Mutations in an antibody Fv against a YolD-like protein

The target is a YolD-like family protein from Bacillales, possibly a single domain of it, and the binder is an antibody Fv. All structures and binding changes here come from a computational model that assesses predicted interfaces, and none is measured.

Target sequence: MQKSYTRWHGLFVSEHPSPATDEPIIDPQPLLSASERRDIHEMLAIAFERKCPVFIQSWQDRHFHYHRGTIRQIDEEQEILIYLDPFGEWPLSLNTITSVHMLE

Starting design: VH: QVQLQQSGAELVRPGTSVKVSCKASGYTYTISKLQWIKQRPGQGLEWIGVITPLIDRTDYNANFKGKATLTADKSSSIVYMQLSSLTSDDSAVYFCARLERVLGGVKIYWGQGTTLTVSS VL: DVVMTQTPLSLPVSLGDQASISCSSSQSILNSDGNTYLHWYLQKPGQSPKLLIYKVSNRFSGVPDRFSGSGSGTYFTLKISRVEAEDLGVYFCSQKRGNYDTFGGGTKLEIK

Computed backbone of the complex, before any changes:
Amino acid sequence: MQKSYTRWHGLFVSEHPSPATDEPIIDPQPLLSASERRDIHEMLAIAFERKCPVFIQSWQDRHFHYHRGTIRQIDEEQEILIYLDPFGEWPLSLNTITSVHMLE
Amino acid sequence: QVQLQQSGAELVRPGTSVKVSCKASGYTYTISKLQWIKQRPGQGLEWIGVITPLIDRTDYNANFKGKATLTADKSSSIVYMQLSSLTSDDSAVYFCARLERVLGGVKIYWGQGTTLTVSS
Amino acid sequence: DVVMTQTPLSLPVSLGDQASISCSSSQSILNSDGNTYLHWYLQKPGQSPKLLIYKVSNRFSGVPDRFSGSGSGTYFTLKISRVEAEDLGVYFCSQKRGNYDTFGGGTKLEIK
């Protein structure tokens, strides 16, 4: 057995792709109350003002996504947050955010 | 899995322009960032620029300002790179690469490359 | 602009050898947040580049522990403790400054 290429590549692509299936696995979209949305917005604003690193969960493209970084900009008019992490600046739609935690 | 499909090879004359496309194949994905990289034969990689479609932002390597223009069609998830005033120095393979932030790192989805040959 | 310079341009080795590849920057690439976004990639013939090491010394998922990165300021090193056949190809360093990446010229690791 010498298939070492697949063990250390670090890419998430199989060398033996599976046939298409009937239905892909999806994460159900959470239902957030108005109160929960307000709490998220308030926590984002506090973290931005304090320059406190955050851990953010979002739901988009039928899956949860996770973000860790420092908030660089909150644009309420366009409903977009920009955060900085080790790989640069990333945009995130505010309406996709499902939870926020300050990391300090 | 996500694959990027780039438009096909181009053979063009000096002084013209060319537009290369980059599209996610399979099911639809939100493009967070997409960057373009030039590789001339036997030479290293040259970063051209990045487009962040959600906020209509482009950032360019100074060496490519005026040469490259990045645009996006958000409704179809296609990104374009236009190269203008072509010379033989523009002959290269051009890669697009989509960046997706995940825990522990960044997933990088490379296109297959588009070969551009500028010939008089 | 930051210029990244790699040495050597070509590194012939025998399998099992230790290999060392250097990357220097024309100015410090230490970010104001205290991080250095210096990465290493491997490009095999006919393939796109693949990430090996990020932020100087962190191995990407699935990368064997025979790869290690080190350095600070303007000088950085990638080491391979025991070269295997699948390690052959061209190695690139890169740096990220905001949304801007620059790459070194590459180092070809090949059998002598």

Numbering runs sequentially along each chain and follows no antibody scheme. The starting design sits over the target's Asp85–Gly88 loop and the strand that follows. Heavy-chain Ser32, Lys33, Leu99, Arg101 and Val106 surround target Trp90, while CDR-H2 covers target Ile80 and Pro91. Heavy-chain Arg57 and Arg101 form salt bridges with target Glu89 and Asp85, respectively, and heavy-chain Thr30 hydrogen-bonds to target Asp61. The light chain meets target Pro86 and Phe87, and its framework touches the target's N-terminal stretch. Each design below is built on, and compared with, the best so far, called the incumbent.

Design 1. Heavy-chain Lys107Arg changes a CDR-H3 residue that has no steady contact with the target. The predicted effect on binding is about nil. Arginine keeps the positive charge and finds no lasting partner either, so the starting design remains the incumbent.

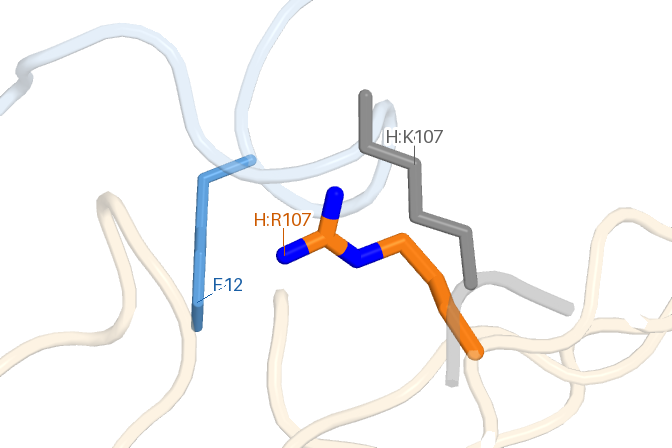
Heavy-chain Lys107Arg near target Phe12, with the old side chain gray, the new one orange and target residues blue. Only one of the repeated predictions is pictured each time, with dashes for its possible hydrogen bonds; the description keeps to bonds found in a majority of the models.

Design 2. Heavy-chain Val106Ile + light-chain Asp33Tyr enlarges a valine lying against target Phe87 and Trp90 and an aspartate that grazes target Leu84. Under these mutations, predicted affinity moves sharply downward. The model cannot place the binder reliably. Crowding is plausible, though either mutation could be responsible.

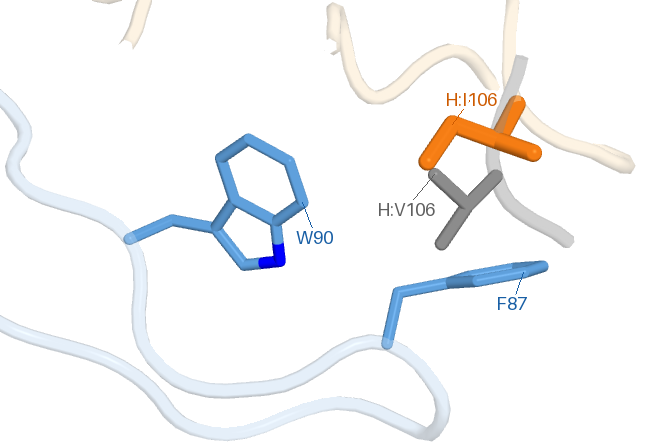
Heavy-chain Val106Ile with target Phe87 and Trp90.

Design 3. Heavy-chain Ser32Leu + Arg101Leu replaces two neighbors of target Trp90; the arginine also touches target Phe87 and pairs with Asp85. With both leucines introduced, modelled affinity falls. No dependable complex emerges, so the cost of added bulk at one position cannot be separated from that of changed shape and charge at the other.

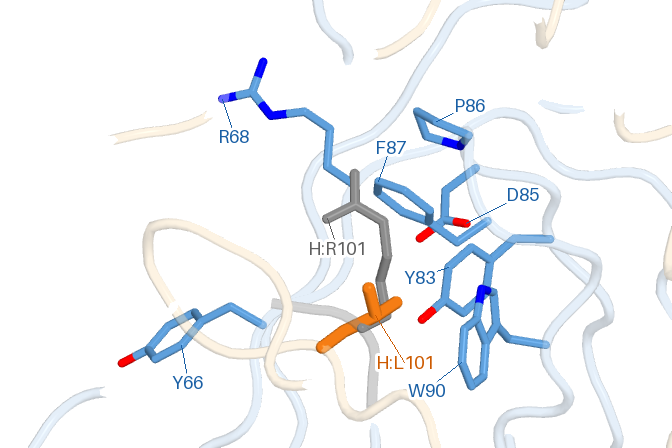
Heavy-chain Arg101Leu among target Tyr83, Asp85, Phe87 and Trp90.

Design 4. Heavy-chain Leu54Tyr alters a CDR-H2 residue resting on target Ile80 and Pro91. When it enters the incumbent, predicted binding improves, and the mutation is carried forward. The tyrosine lies against target Pro91 and Ser93, and the binder shifts. Heavy-chain Lys33 gains a hydrogen bond to the backbone of target Phe87 and heavy-chain Ile55 reaches target Pro91, while heavy-chain Thr30 loses its backbone bond to target Asp61. Aromatic rings pack well against proline, but the gain may owe as much to the repositioning.

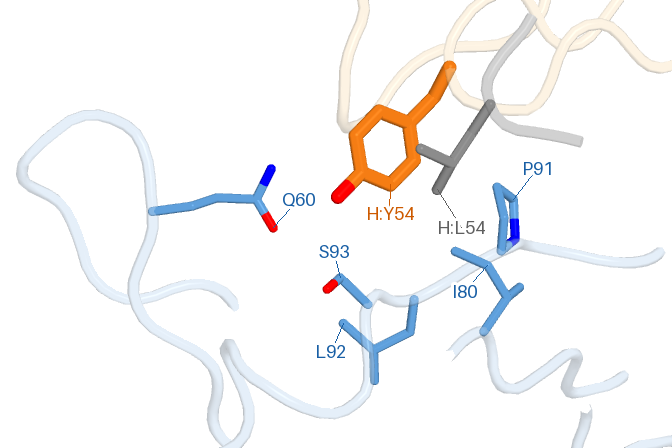
Heavy-chain Leu54Tyr with target Ile80, Pro91 and Ser93.

Design 5. Heavy-chain Arg57Lys + light-chain Gly98Arg changes the salt-bridge partner of target Glu89 and a CDR-L3 glycine that skims target Arg72, Leu84, Gly88 and Glu89. Binding drops steeply, per the model. The lysine keeps the bridge, and the new arginine makes a backbone-to-backbone hydrogen bond with target Pro86, but the binder shifts and heavy-chain Ile55 leaves target Ile80 and Pro91. A long side chain may fit poorly where the glycine was, although the lysine could also contribute.

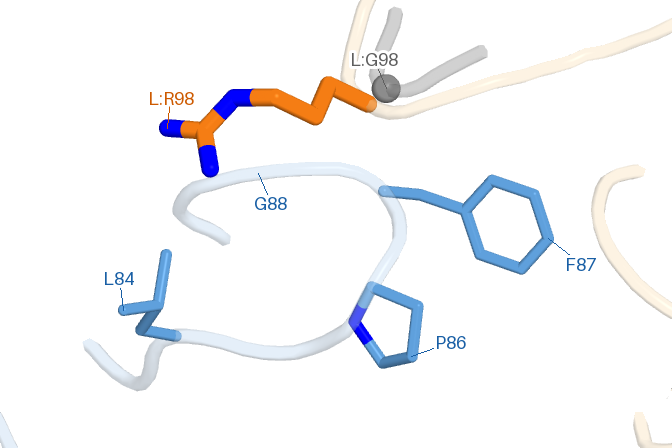
Light-chain Gly98Arg with target Leu84, Pro86, Phe87 and Gly88, the old binder overlaid on the new pose.

Design 6. Light-chain Gly98Pro changes only that glycine, at the edge of the same target loop. The computed effect on binding is strongly unfavorable, and no reliable pose is found. Proline adds bulk, restricts the backbone and removes an amide hydrogen. Together with design 5, this suggests that the position needs glycine's small size or flexibility.

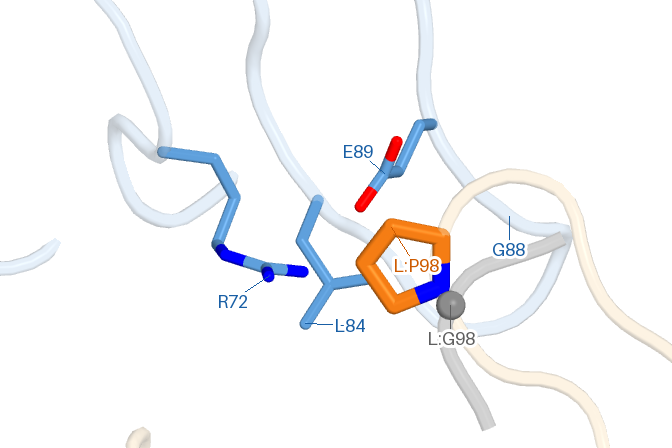
Light-chain Gly98Pro, overlaid on the earlier pose, with target Arg72, Leu84, Gly88 and Glu89.

Design 7. Heavy-chain Lys33His replaces a lysine that lies against target Trp90 and hydrogen-bonds to the backbone of target Phe87 and Glu89. Under this mutation, expected affinity moves far downward, and the model settles on no clear complex. Histidine is shorter and mostly uncharged, so it probably cannot both cover the tryptophan and reach those carbonyls.

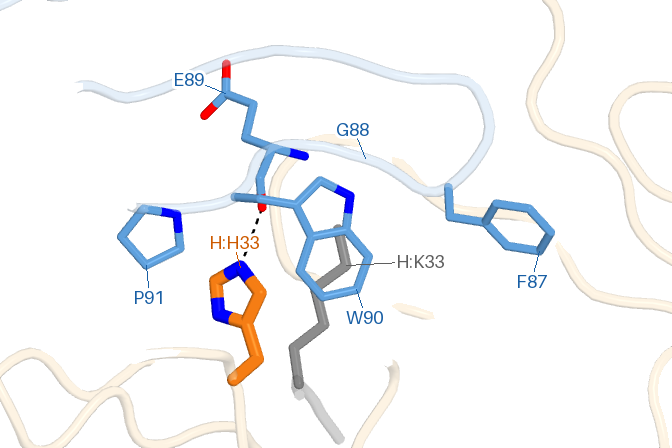
Heavy-chain Lys33His with target Phe87, Glu89 and Trp90.

Design 8. Heavy-chain Tyr54Lys exchanges the ring on target Pro91 and Ser93 for a flexible, charged chain. With lysine introduced, predicted affinity falls sharply. It touches target Ile80 and Pro91 and hydrogen-bonds to Ser93, yet the binder shifts and heavy-chain Ile55 trades target Ile80 and Pro91 for Ile82. A charge on this largely nonpolar patch may cost more than the hydrogen bond returns.

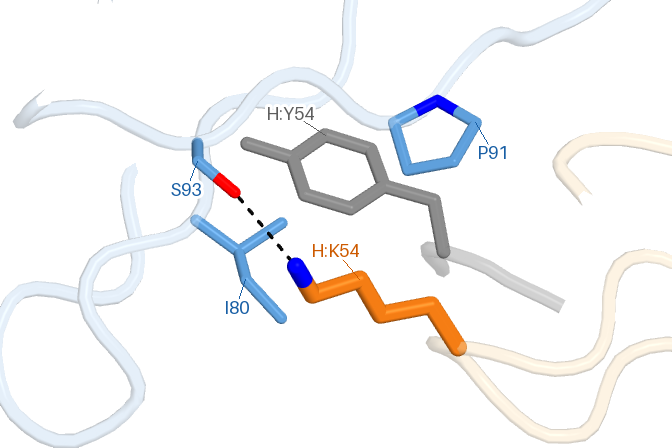
Heavy-chain Tyr54Lys with target Ile80, Pro91 and Ser93, the old binder overlaid on the new pose.

Design 9. Heavy-chain Gly105Tyr + Lys107Arg changes two CDR-H3 residues, neither in steady contact with the target. When they enter the incumbent, modelled binding improves, and both are kept alongside heavy-chain Tyr54. The new tyrosine has no stable partner, and the arginine only brushes target Ser14. The binder shifts, however, bringing heavy-chain Tyr29 onto target Asp61 and His65 and heavy-chain Leu103 onto target His63. The effect appears indirect, perhaps through loop shape. Design 1 hints that the tyrosine matters more, but it is never tested alone.

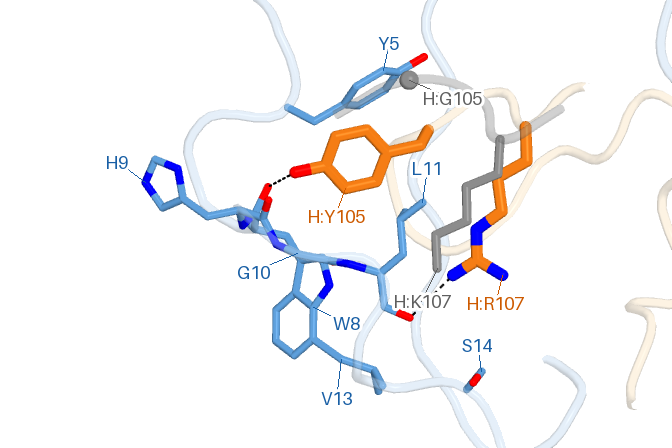
Heavy-chain Gly105Tyr + Lys107Arg near target Tyr5, Trp8, Leu11 and Ser14.

Design 10. Light-chain Tyr54Asn + Asn99Asp replaces a framework ring lying on target Pro86 and Phe87 and an asparagine that touches target Glu89 and hydrogen-bonds to its backbone. Binding drops heavily, per the model. The binder adopts a different pose, in which the new asparagine has no steady contact and the aspartate merely skims target Phe87 and Gly88. Lost aromatic packing and an acid placed beside the target's glutamate are both plausible causes.

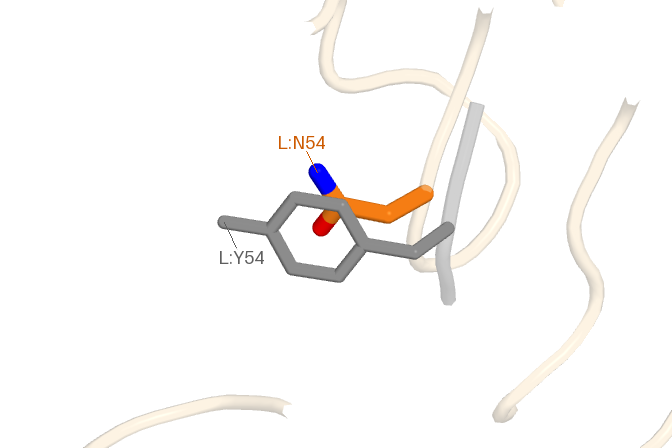
Light-chain Tyr54Asn, the old binder overlaid on the new pose, with no target residue near enough to draw.

Design 11. Heavy-chain Tyr29Ser + Leu103Asn changes the tyrosine on target Asp61 and His65 and the leucine on target His63, whose backbone also hydrogen-bonds to target His65 and Tyr66. The predicted effect on binding is unfavorable. The backbone bonds survive a shift in pose, but the asparagine no longer covers target His63 and the serine hardly reaches its neighbors. Reduced side-chain packing at either position could explain the decline.

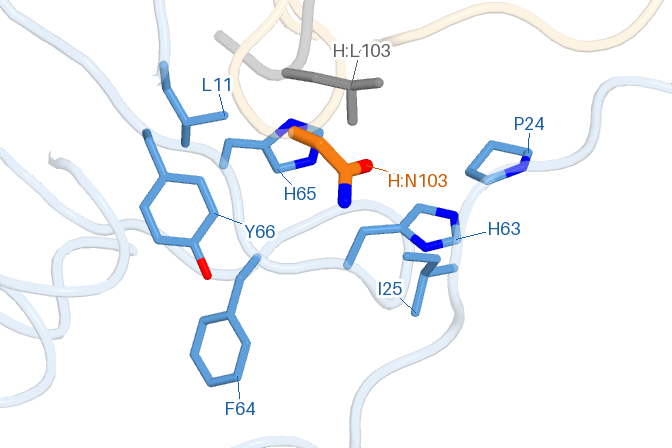
Heavy-chain Leu103Asn with target His63, Phe64, His65 and Tyr66.

Design 12. Heavy-chain Tyr27Lys + Leu99Val alters a tyrosine grazing target Asp61 and a leucine against target Trp90. Under this pair, computed affinity scarcely moves, and the incumbent stays. Valine still meets the tryptophan, the lysine has no steady partner, and a shift lets light-chain Ser32 hydrogen-bond to target Arg72. A smaller aliphatic residue seems tolerable beside the tryptophan.

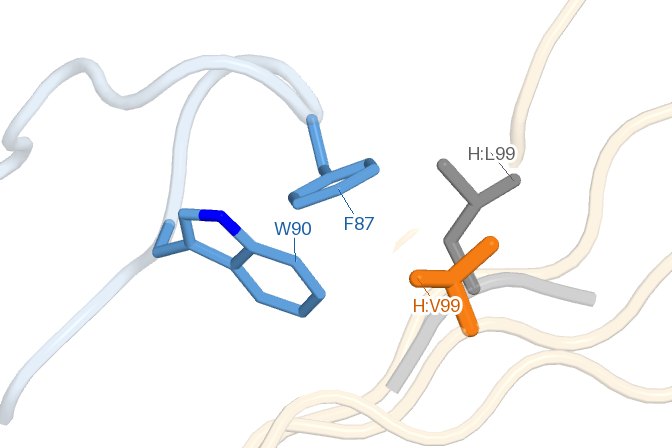
Heavy-chain Leu99Val with target Phe87 and Trp90.

Design 13. Light-chain Ser32Arg + Asn99Arg replaces a serine with no steady contact and the asparagine bonded to the backbone of target Glu89. With the arginines introduced, predicted affinity falls steeply. The binder sits differently, with the first arginine unengaged and the second just grazing target Phe87. As in design 10, the asparagine's hydrogen bond is gone, suggesting that it matters more than charge here, though neither design isolates it.

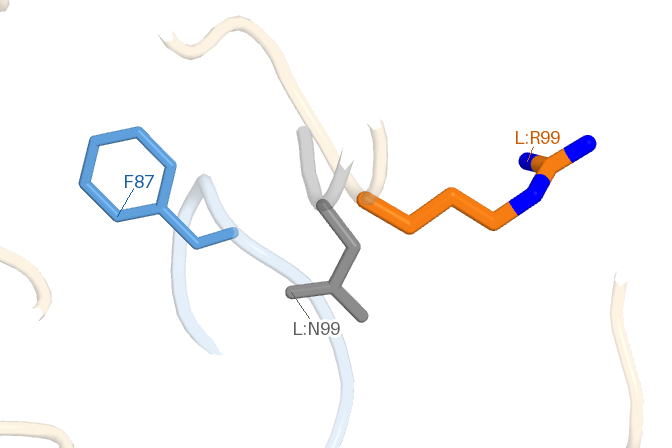
Light-chain Asn99Arg with target Phe87, the old binder overlaid on the new pose.

Design 14. Heavy-chain Tyr54His + Leu103Phe changes the residues resting on target Pro91 and His63, respectively. When they enter the incumbent, predicted binding is essentially unchanged, and neither is kept. Phenylalanine preserves the leucine's packing and backbone bonds. Histidine has no steady contact, while heavy-chain Ile31 gains one with target Leu92. Unless the effects cancel, a tyrosine on the proline is dispensable in this background.

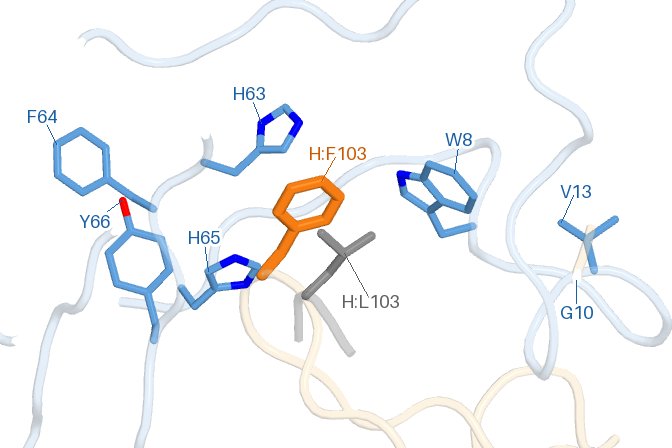
Heavy-chain Leu103Phe with target His63, Phe64, His65 and Tyr66.

Design 15. Heavy-chain Tyr27Phe + Ile108Val trims a tyrosine that brushes target Asp61 and an isoleucine against target Phe87. Binding drops sharply, per the model. The binder takes another pose, where phenylalanine still brushes the aspartate and valine has no steady contact. The contacts do not explain so large an effect from such small changes.

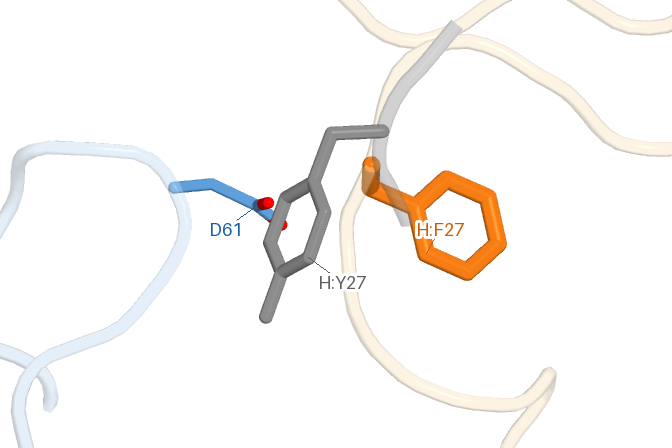
Heavy-chain Tyr27Phe with target Asp61, the old binder overlaid on the new pose.

Design 16. Heavy-chain Val102Asp + light-chain Lys96Ser replaces a valine skimming target His65 and a lysine lying against target Phe87. The computed effect on binding is strongly unfavorable, with no trustworthy pose. The new acid may sit badly near target Asp85, and serine probably cannot reach the phenylalanine; their shares are unknown.

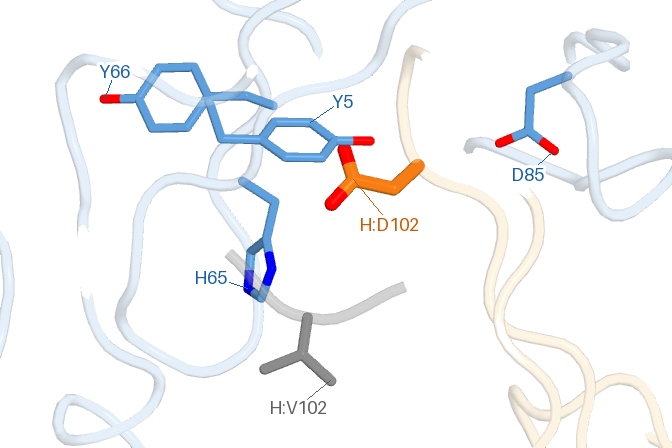
Heavy-chain Val102Asp, overlaid on the earlier pose, with target His65, Tyr66 and Asp85.

Design 17. Heavy-chain Tyr54Leu + Arg101Met restores the original leucine over target Pro91 and replaces an arginine that now touches target Trp90, pairs with Asp85, and hydrogen-bonds to Tyr83 and the Tyr66 backbone. Under these mutations, predicted affinity moves upward, and both are kept. Leucine holds the proline contact, and methionine retains only the tryptophan contact. As the binder shifts, heavy-chain Ile31 gains target Leu92 and heavy-chain Ile108 leaves target Phe87. The salt bridge appears dispensable, perhaps because methionine covers the ring without burying a charge, but neither mutation can take sole credit.

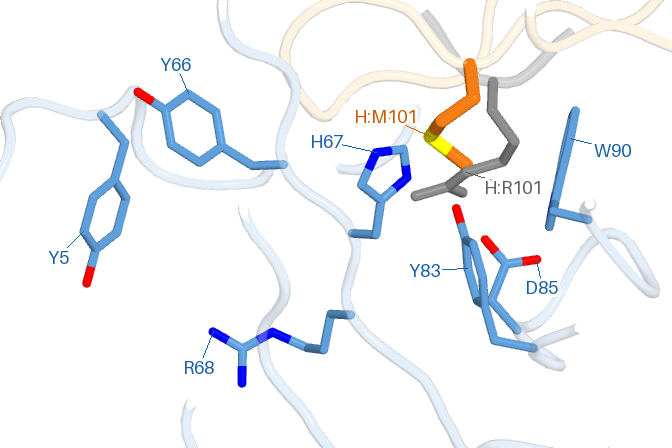
Heavy-chain Arg101Met with target Tyr66, Tyr83, Asp85 and Trp90.

Design 18. Heavy-chain Leu99Phe + light-chain Ser61Met enlarges the leucine on target Trp90 and a serine grazing target Leu11. With both introduced, modelled affinity falls sharply. Phenylalanine touches target Phe87 and Trp90, and methionine reaches target Ser14, but the binder shifts. Heavy-chain Thr30 loses its hydrogen bonds to target Asp61, and heavy-chain Ile31 leaves target Leu92. Added bulk at either site may push CDR-H1 out of place.

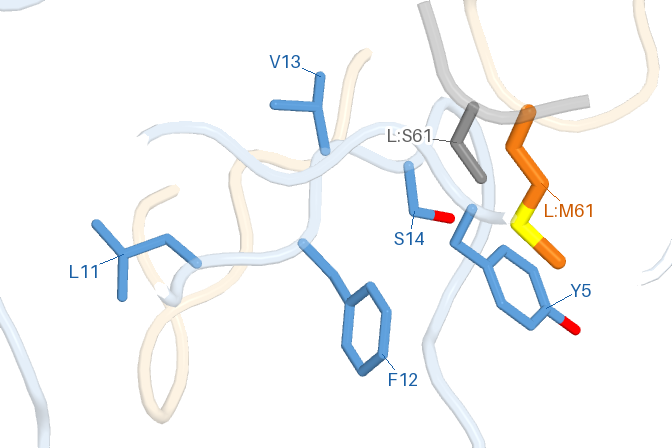
Light-chain Ser61Met near target Leu11, Phe12, Val13 and Ser14.

Design 17 is the best overall, with a confidently modelled interface and predicted binding far stronger than at the start. Its net mutations are heavy-chain Arg101Met + Gly105Tyr + Lys107Arg.

Final design: VH: QVQLQQSGAELVRPGTSVKVSCKASGYTYTISKLQWIKQRPGQGLEWIGVITPLIDRTDYNANFKGKATLTADKSSSIVYMQLSSLTSDDSAVYFCARLEMVLGYVRIYWGQGTTLTVSS VL: DVVMTQTPLSLPVSLGDQASISCSSSQSILNSDGNTYLHWYLQKPGQSPKLLIYKVSNRFSGVPDRFSGSGSGTYFTLKISRVEAEDLGVYFCSQKRGNYDTFGGGTKLEIK

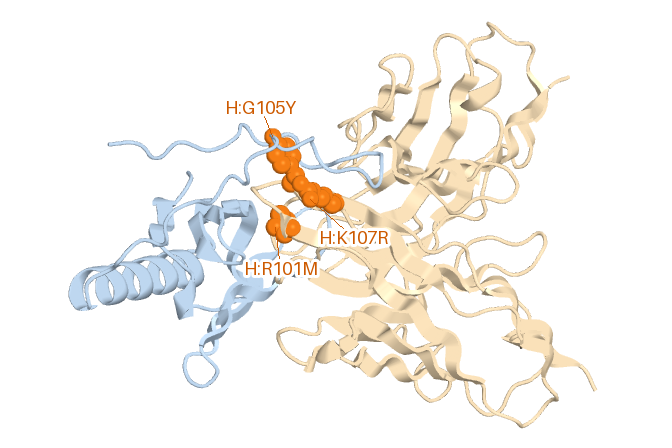
The whole final complex, with the target pale blue, the binder pale orange and side chains that differ from the start as orange spheres.

The predictions favor close nonpolar cover of target Phe87, Trp90 and Pro91. Heavy-chain Ile31, Leu99, Met101 and Val106 supply aliphatic packing around the tryptophan, while light-chain Tyr54 and Lys96 lie against the phenylalanine. Near the proline, heavy-chain position 54 accepts leucine, tyrosine or, in one pairing, histidine. Heavy-chain position 103 suits a hydrophobic residue against target His63.

The favored polar contacts are hydrogen bonds from heavy-chain Lys33 and light-chain Asn99 to the backbone around target Glu89, and from heavy-chain Thr30 to target Asp61. Heavy-chain Arg57 keeps its salt bridge to target Glu89, whereas target Asp85 needs no such partner. Heavy-chain Tyr105 and Arg107 are best kept together.

Single mutations argue most clearly against histidine at heavy-chain 33, lysine at heavy-chain 54 and proline at light-chain 98, where glycine is preferred. Paired mutations more tentatively warn against a charge at light-chain 99 and extra bulk at heavy-chain 99 or 106, where the model favors the snug aliphatic side chains already present.